Q: The target is a glutathione S-transferase N-terminal domain-containing protein from Sphingomonadaceae: MNMSEFRPVLYLKASCPFCLKVAAFLCEADLLDGCDMREFWPGDEREQPIRAELAAHLETVTLPAMQYAPDAYMTESDAIIQHFAEQSGIDPDALPFFQYVVSGPMRRMREQFMEIRRLSQEAVPVA

The starting nanobody is: QVQLQESGGGLVQAGGSLRLSCTTSGRFTSNGLVSWFRQAPGEEREFVGAIDWVSGFTYYADSVKGRFTISRDNAKNTFYLQMNSLKTEDTAVYYCAAASDTMDDDPKLYAYWGQGTQVTVSS

The predicted pose of the binder on its target:
């Protein structure tokens, strides 16, 4: 009987804010050391192999993604965070740095992105 | 996990109006995007419009801008697509979809999908 626990493998795309959200939670919750991290920059040599591995197990490949058991993979940053929160008993809503990240800079980034989309719609001539 | 269920589809004459509902369950609050897509037979899924779950900002495809409006009712965990001035070209199966990890209109980036509801616009 194998007495070792499976170490989750976390797949990250560099400069991705949703990957930052997952990393911020795991760091503050002191869970990051329990994960193996595989990161790529868009277009570097690691991107194709990582996406190919994920495509063999996932209908839709997005980042962040995680292998949480030998043949079990998931995506969606909030689902990944919830997975660890349920296992650890740590409440993400109780973590002050994580709250700052999500409710501050990330919220502002989303507002700015949506404002750019709104302005682009207003700038387009009526067809 | 997030689960979505569309309702409100049906048959309506051109020029008419119809309101679709998308009821959500599960946790999806920090930076989620809820979008409506549609698919006519033999065609790829087409983006219709989106609402950011947190901020409430909306945006729409050019083909429906000015005719369709997305809104939400947080008390009922429900998003609405109000479709006015319907055209026969609006005939399609309408899907609501959600993702926490995109701010884009590419259907490949959405992790959660409803079953779809048929809208048929007769001439």
């Amino acid at each position: 009987m194998n007495m070792s626990e499976f170490r989750p493998v976390l797949y990250l795309k560099a400069s991705c804010p949703f990957c930052l959200k997952v990393a911020a939670f795991l760091c503050e919750a002191d869970l990051l050391d329990g994960c193996d991290m595989r990161e790529f920059w868009p277009g570097d040599e690691r991107e194709q192999p990582i996406r190919a591995e994920l495509a063999a197990h996932l209908e839709t490949v997005t980042l962040p993604a995680m292998q949480y058991a030998p043949d079990a993979y998931m995506t969606e940053s909030d689902a990944i965070i919830q997975h660890f929160a349920e296992q650890s008993g740590i409440d993400p809503d109780a973590l002050p740095f994580f709250q700052y990240v999500v409710s501050g800079p990330m919220r502002r980034m989303r507002e700015q992105f949506m404002e750019i989309r709104r302005l682009s719609q207003e700038a387009v001539p009526v067809a | 996990q997030v689960q979505l269920q569309e309702s409100g589809g049906g048959l309506v004459q051109a020029g008419g109006s119809l309101r679709l509902s998308c009821t959500t369950s599960g946790r999806f609050t920090s930076n989620g995007l809820v979008s409506w897509f549609r698919q006519a037979p033999g065609e790829e899924r087409e983006f219709v419009g989106a609402i950011d779950w947190v901020s409430g900002f909306t945006y729409y495809a050019d083909s429906v801008k000015g005719r369709f409006t997305i809104s939400r009712d947080n008390a009922k965990n429900t998003f609405y697509l109000q479709m006015n001035s319907l055209k026969t070209e609006d005939t399609a199966v309408y899907y609501c979809a959600a993702a926490s990890d995109t701010m884009d209109d590419d259907p490949k980036l959405y992790a959660y999908w409803g079953q779809g509801t048929q809208v048929t616009v007769s001439s």

Every structure and binding effect here is a computer prediction, not a measurement.

Which direction does binding move when the binder, numbered sequentially, swaps Thr29 to Ile and Asp104 to Gly?

A: Upward, in the prediction. In CDR1, Thr29 only grazes the target's Asp78. Ile29 makes a backbone hydrogen bond to it and nestles against it and the target's Ile81, Gln82, Pro92 and Phe98. In CDR3, Gly104 gives up a salt bridge to target Arg117. Covering a largely hydrophobic patch plausibly outweighs that loss, though the swaps are not separated. Both enter the running best.

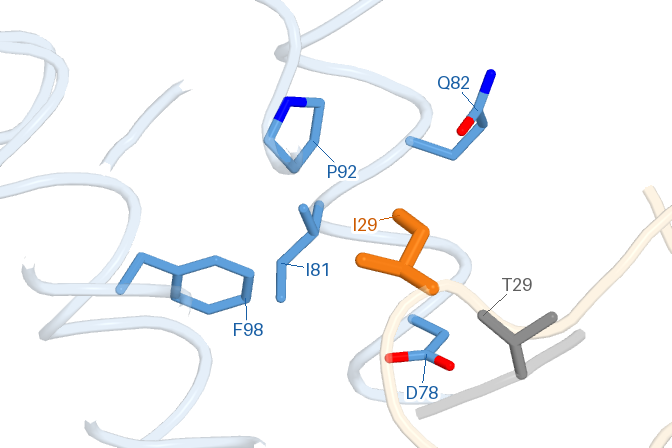
Thr29 to Ile by target Asp78, Ile81, Gln82, Pro92 and Phe98, with the old side chain overlaid in gray, the new one orange and target residues blue. Here and below, any dashes link polar atoms that lie close in one sampled model; the text counts only contacts that most of the models share.

Q: How does Ala99 to Asn with Asp101 to Trp rate for binding?

A: Very harmful, the prediction says. In CDR3, Asp101 hydrogen-bonds to both backbone and side chain of the target's Ser77, while Ala99 skims its Glu76. The mutant has no reliable bound structure. Either larger side chain might crowd this stretch.

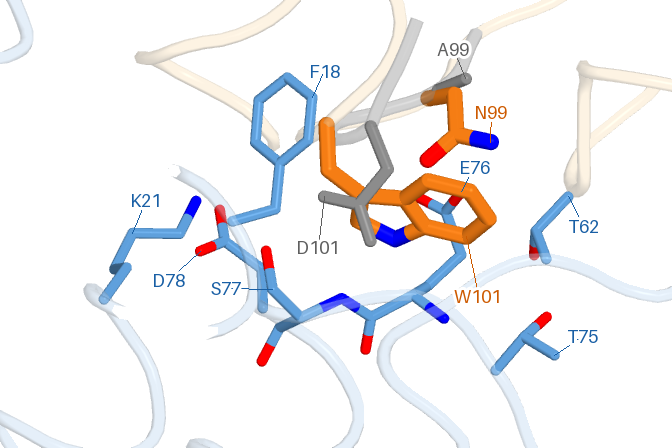
Ala99 to Asn and Asp101 to Trp, overlaid on the earlier pose near target Phe18, Glu76 and Ser77.

Q: Is binding impaired by Met103 to Leu plus Leu109 to His?

A: No, it's predicted to be preserved. Like methionine, Leu103 lies against target Arg110 and Phe113, trading Met114 for Phe18, so another hydrophobic side chain seems acceptable. His109, also in CDR3, settles against target Thr62, while framework Lys65 loses a hydrogen bond to target Gln121. Neither swap is kept.

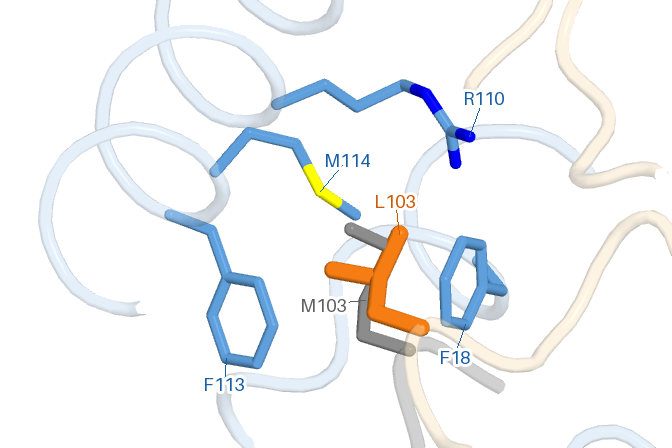
Met103 to Leu beside target Phe18, Arg110, Phe113 and Met114.

Q: Does Tyr59 to Thr with Ala99 to Asn compromise binding relative to the running best?

A: Yes, it severely compromises modelled binding. Tyr59 in CDR2 rests on the target's helical Met114 and Arg117, which threonine may be too short to cover. Asn99 is also suspect, having appeared in another much poorer mutant. With no dependable pose, the cause stays open.

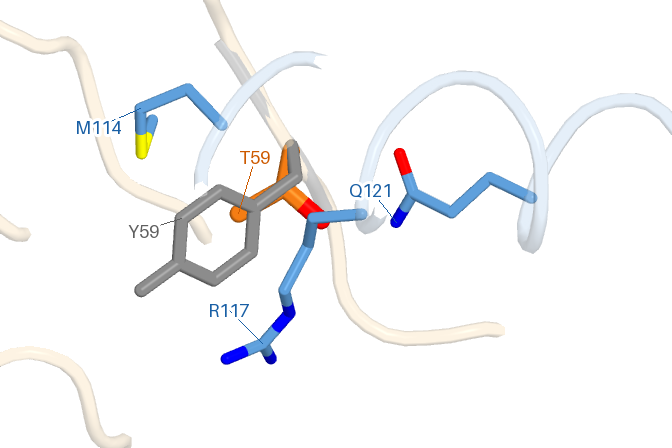
Tyr59 to Thr, overlaid on the earlier pose near target Met114, Arg117 and Gln121.

Q: Will the target be bound less tightly after Ser30 to Gly and Ala99 to Ser?

A: No, more tightly, as computed. Gly30 surrenders serine's hydrogen bonds to target Lys21 and Asp78. But Ser99 gains one to target Glu76, and its neighbour Ser100 adds bonds to target Ser77 and the Asp78 backbone. A small hydroxyl group seems to suit this polar stretch, though either swap could contribute. Both are carried forward.

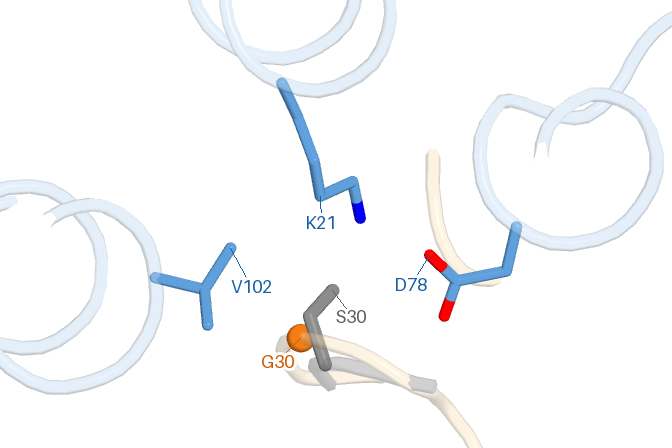
Ser30 to Gly near target Lys21, Asp78 and Val102.

Q: Does Gly32 to Gln with Asp52 to Ser improve binding?

A: No, it makes predicted binding worse. Gln32 hydrogen-bonds to target Asp78, but the binder's Ile29 loses its backbone bond there, and Ser52 in CDR2 forfeits the salt bridge to target Arg110. The new bond probably cannot repay those losses.

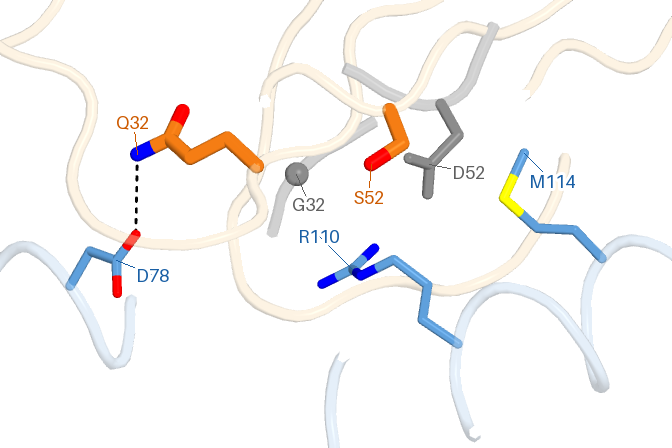
Gly32 to Gln and Asp52 to Ser with target Asp78, Arg110 and Met114.

Q: Which way does binding move with Ala111 to Gln?

A: Downward, in the model. This CDR3 position stays against target Glu76 and even gains a hydrogen bond to target Thr75, so the contacts don't explain the drop. Immobilising a long polar side chain and stripping its water may cost more than the bond returns.

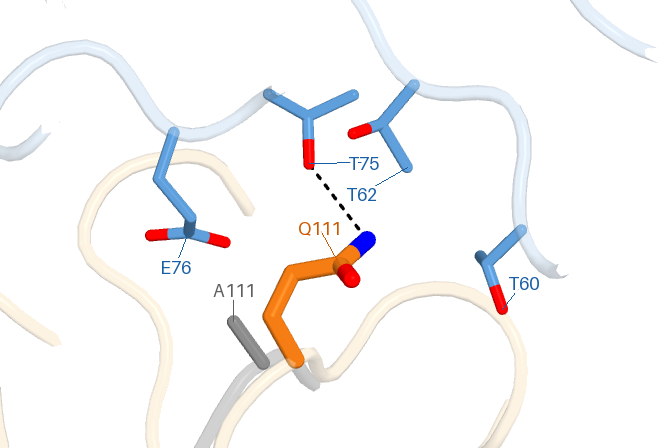
Ala111 to Gln near target Thr60, Thr62, Thr75 and Glu76.

Q: How would you rate Leu33 to Trp together with Asp101 to Val?

A: Most likely very harmful, going by the prediction. Leu33 in CDR1 leans on target Met114, where tryptophan may be too bulky, and valine cannot reproduce aspartate's side-chain bonds to target Ser77. Both are inferences, since no trustworthy complex emerges.

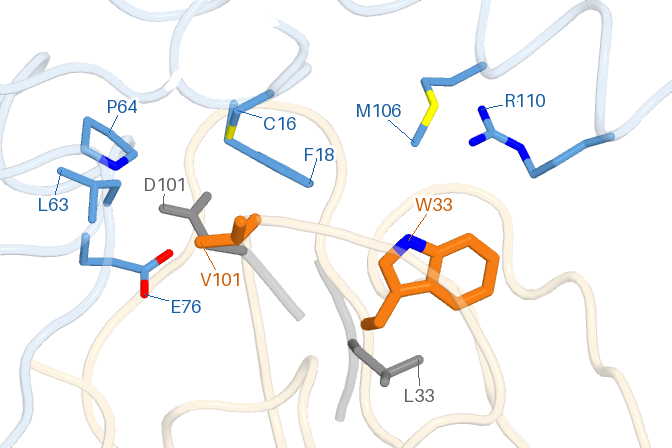
Leu33 to Trp and Asp101 to Val with target Phe18, Glu76, Met106 and Arg110.

Q: Is binding impaired by Tyr59 to Phe and Asp101 to Ala?

A: Yes, predicted binding is badly impaired. The mutant's placement is uncertain, but phenylalanine retains the ring that could cover target Met114 and Arg117, whereas alanine removes the carboxylate that holds target Ser77. That makes position 101 the likelier cause, without isolating it.

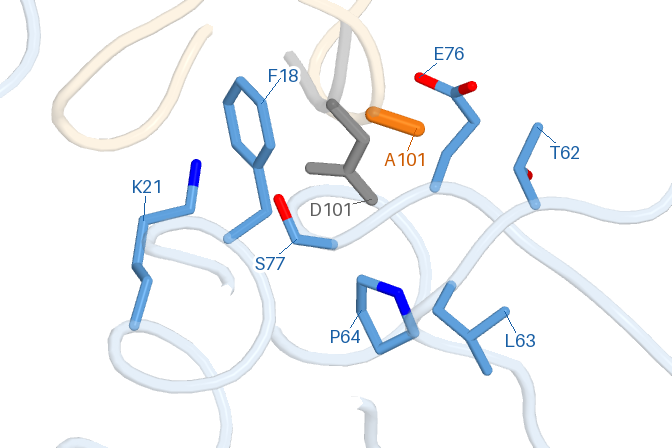
Asp101 to Ala near target Phe18, Lys21, Glu76 and Ser77.

Q: Does Phe28 to Arg compromise binding against the running best?

A: Yes, it's expected to. Phe28 only brushes target Asp78, and arginine finds no lasting partner. Its neighbours suffer, however: Arg27 loses its salt bridge to target Asp93, and Ile29 loses its bond to target Asp78 and its contact with Ile81. The phenyl ring may help shape CDR1.

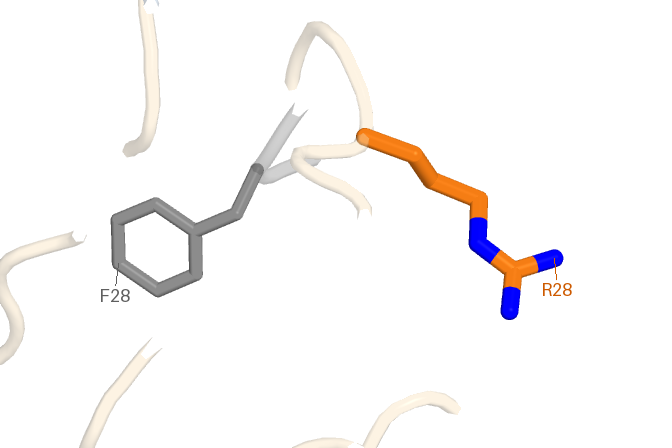
Phe28 to Arg, with no target residue close enough to draw.

Q: Will the target be held less tightly after Ile29 to Thr and Met103 to Pro?

A: Yes, far less tightly, by prediction. Thr29 keeps the backbone bond to target Asp78, but its packing shrinks to Phe98 alone. Pro103 retains target Phe113 while losing Phe18 and Arg110, and may also constrain CDR3. Thinner packing at both sites probably explains the fall.

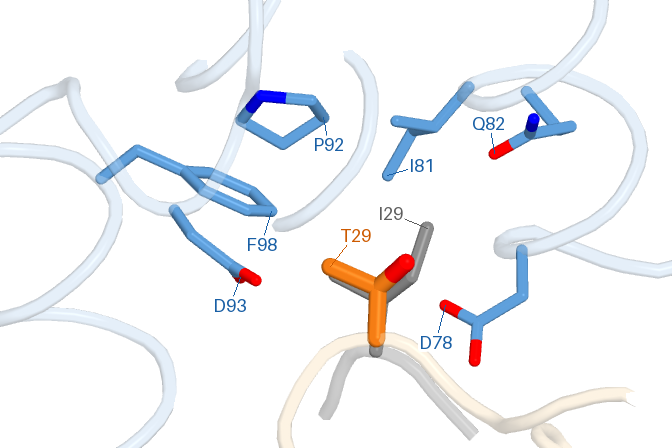
Ile29 to Thr beside target Asp78, Ile81, Pro92 and Phe98.

Q: Does Phe28 to His with Asn31 to Asp improve binding?

A: No, it's roughly neutral in the model. His28 stays at the fringe of target Asp78. Asp31 gains salt bridges to target Arg107 and Arg110, while the binder's Ser100 loses its bond to the Asp78 backbone. Desolvating the new charge may also offset the bridges. The running best is unchanged.

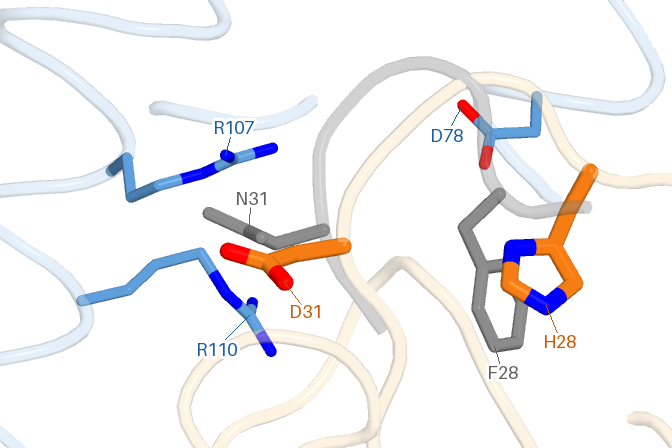
Phe28 to His and Asn31 to Asp with target Asp78, Arg107 and Arg110.

Q: Where does binding go with Leu33 to Trp and Tyr112 to Phe?

A: Sharply downward, as computed. Trp33 still meets target Met114, but the binder's Tyr59 no longer does. Position 112 in CDR3 hardly reaches the target either way. Both mutants carrying Trp33 fare very poorly, suggesting that its bulk disturbs nearby packing, though it never appears alone.

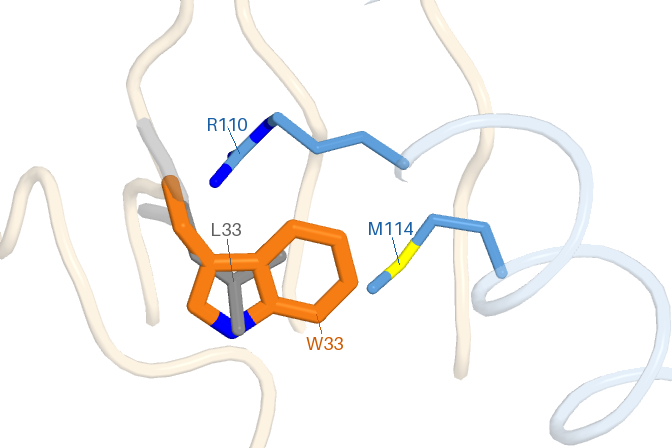
Leu33 to Trp beside target Arg110 and Met114.

Q: How does Ser100 to Thr plus Asp101 to Glu rate?

A: Very harmful to predicted binding. Ser100 and Asp101 weave hydrogen bonds across the target's Glu76, Ser77 and Asp78. Each swap keeps the functional group and adds just one carbon, yet the mutant cannot be placed with confidence. The network apparently depends on exact size and reach.

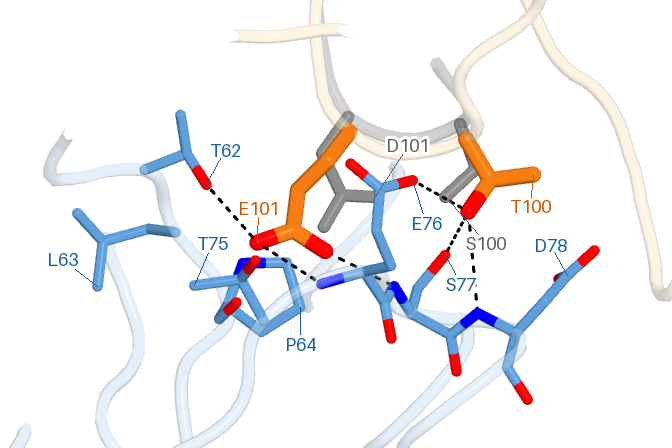
Ser100 to Thr and Asp101 to Glu near target Glu76, Ser77 and Asp78.

Q: Is binding impaired by Gly30 to Asn with Ser55 to Lys?

A: Yes, the model has it impaired. Asn30 only skims target Asp78, and Lys55 in CDR2 makes glancing contact with target Arg107 and Glu111. The binder's Phe57 gains packing against Glu111, but its Arg27 loses the salt bridge to target Asp93. That loss, or a positive charge near Arg107, could be responsible.

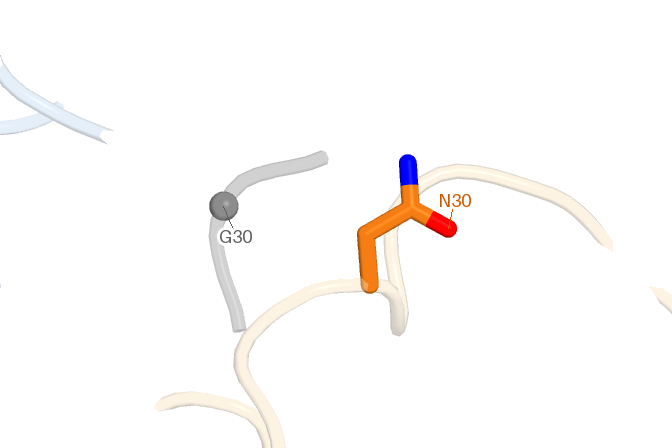
Gly30 to Asn, with the old binder overlaid on the new pose and no target residue near enough to show.

Q: Do Asn31 to Gly and Val54 to Asp compromise binding relative to the running best?

A: No, they're a predicted improvement. The contacts offer little explanation: Gly31 gives up packing against target Arg110, and Asp54 in CDR2, like valine, scarcely reaches target Arg107. Longer-range attraction to that arginine, or a freer CDR1 backbone, might help. Both swaps join the running best.

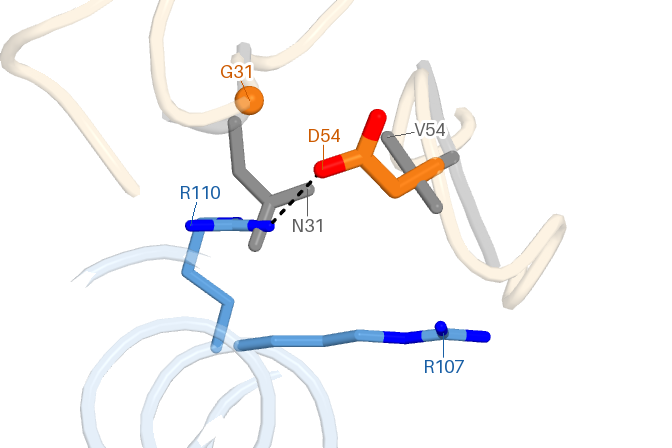
Asn31 to Gly and Val54 to Asp near target Arg107 and Arg110.

Q: Will the target be bound less tightly after Gly56 to Asp?

A: No, tighter binding is predicted. Neither residue at this CDR2 position has a stable target contact, although the binder's Gly30 gains a backbone hydrogen bond to target Asp78. The benefit looks indirect, perhaps through loop shape or overall charge. Asp56 is kept.

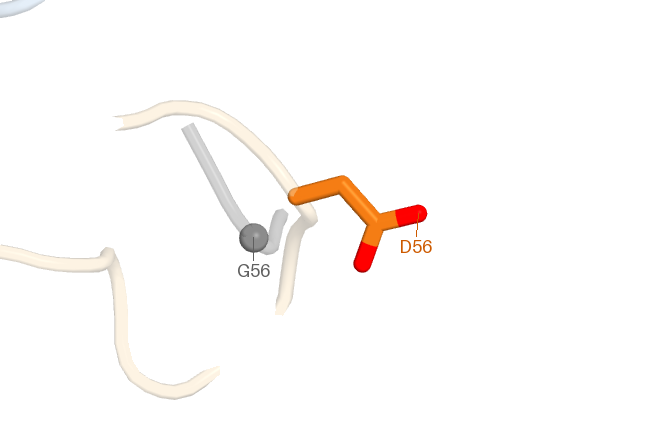
Gly56 to Asp, with no target residue within drawing distance.

Q: Does Ser55 to Gly improve binding?

A: No, computed binding gets worse. Ser55 now sits against target Glu111, and glycine loses that contact. Also gone are the binder's Asp52 salt bridge to target Arg110, its Asp54 backbone bond to target Arg107 and its Ser100 bond to the target's Ser77 backbone. Extra flexibility may unsettle CDR2, and serine stays.

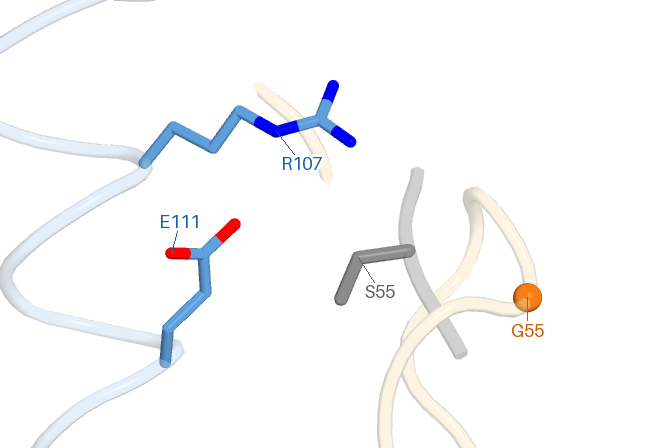
Ser55 to Gly near target Arg107 and Glu111.

Q: Which design comes out best overall?

A: The one combining Thr29 to Ile, Ser30 to Gly, Asn31 to Gly, Val54 to Asp, Gly56 to Asp, Ala99 to Ser and Asp104 to Gly. It is predicted to bind far better than the start, with a confidently modelled interface.

Its sequence is: QVQLQESGGGLVQAGGSLRLSCTTSGRFIGGGLVSWFRQAPGEEREFVGAIDWDSDFTYYADSVKGRFTISRDNAKNTFYLQMNSLKTEDTAVYYCAASSDTMGDDPKLYAYWGQGTQVTVSS

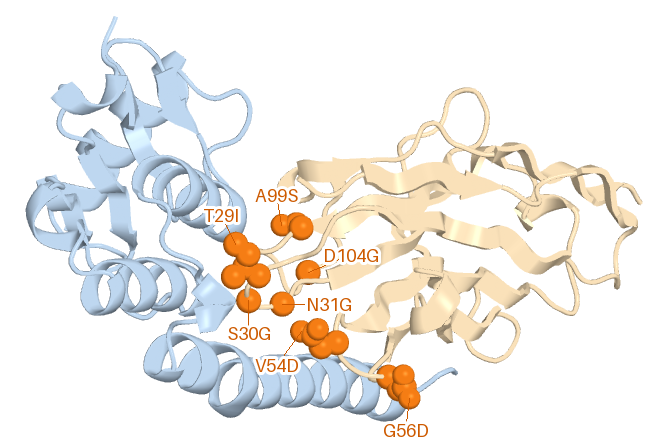
The final complex, with the target pale blue, the binder pale orange and side chains that differ from the start as orange spheres.

Q: What does this target want from a binder?

A: The predictions favor short polar side chains in CDR3, with Ser99, Ser100 and Asp101 hydrogen-bonding along the target's Glu76 to Asp78. Every mutant replacing Asp101 fares far worse, despite its closeness to the like-charged Glu76, though each carries a second swap.

They also favor hydrophobic packing: the binder's Ile29 on the target's Ile81, Pro92 and Phe98, methionine or perhaps leucine at 103 against target Phe113, and the binder's Leu33, Phe57 and Tyr59 around target Met114. For charge, they favor binder Arg27 opposite target Asp93, and an acidic CDR2, with Asp52 pairing with target Arg110, Asp54 beside target Arg107 and Asp56 apparently helping indirectly.

They argue against arginine at binder position 28, glycine at 55 and glutamine at 111. From paired swaps, and so less certainly, they also discourage tryptophan at 33, asparagine at 99, proline at 103 and enlarging 100 or 101. An added hydrogen bond or salt bridge does not guarantee better predicted binding, especially when existing contacts slip.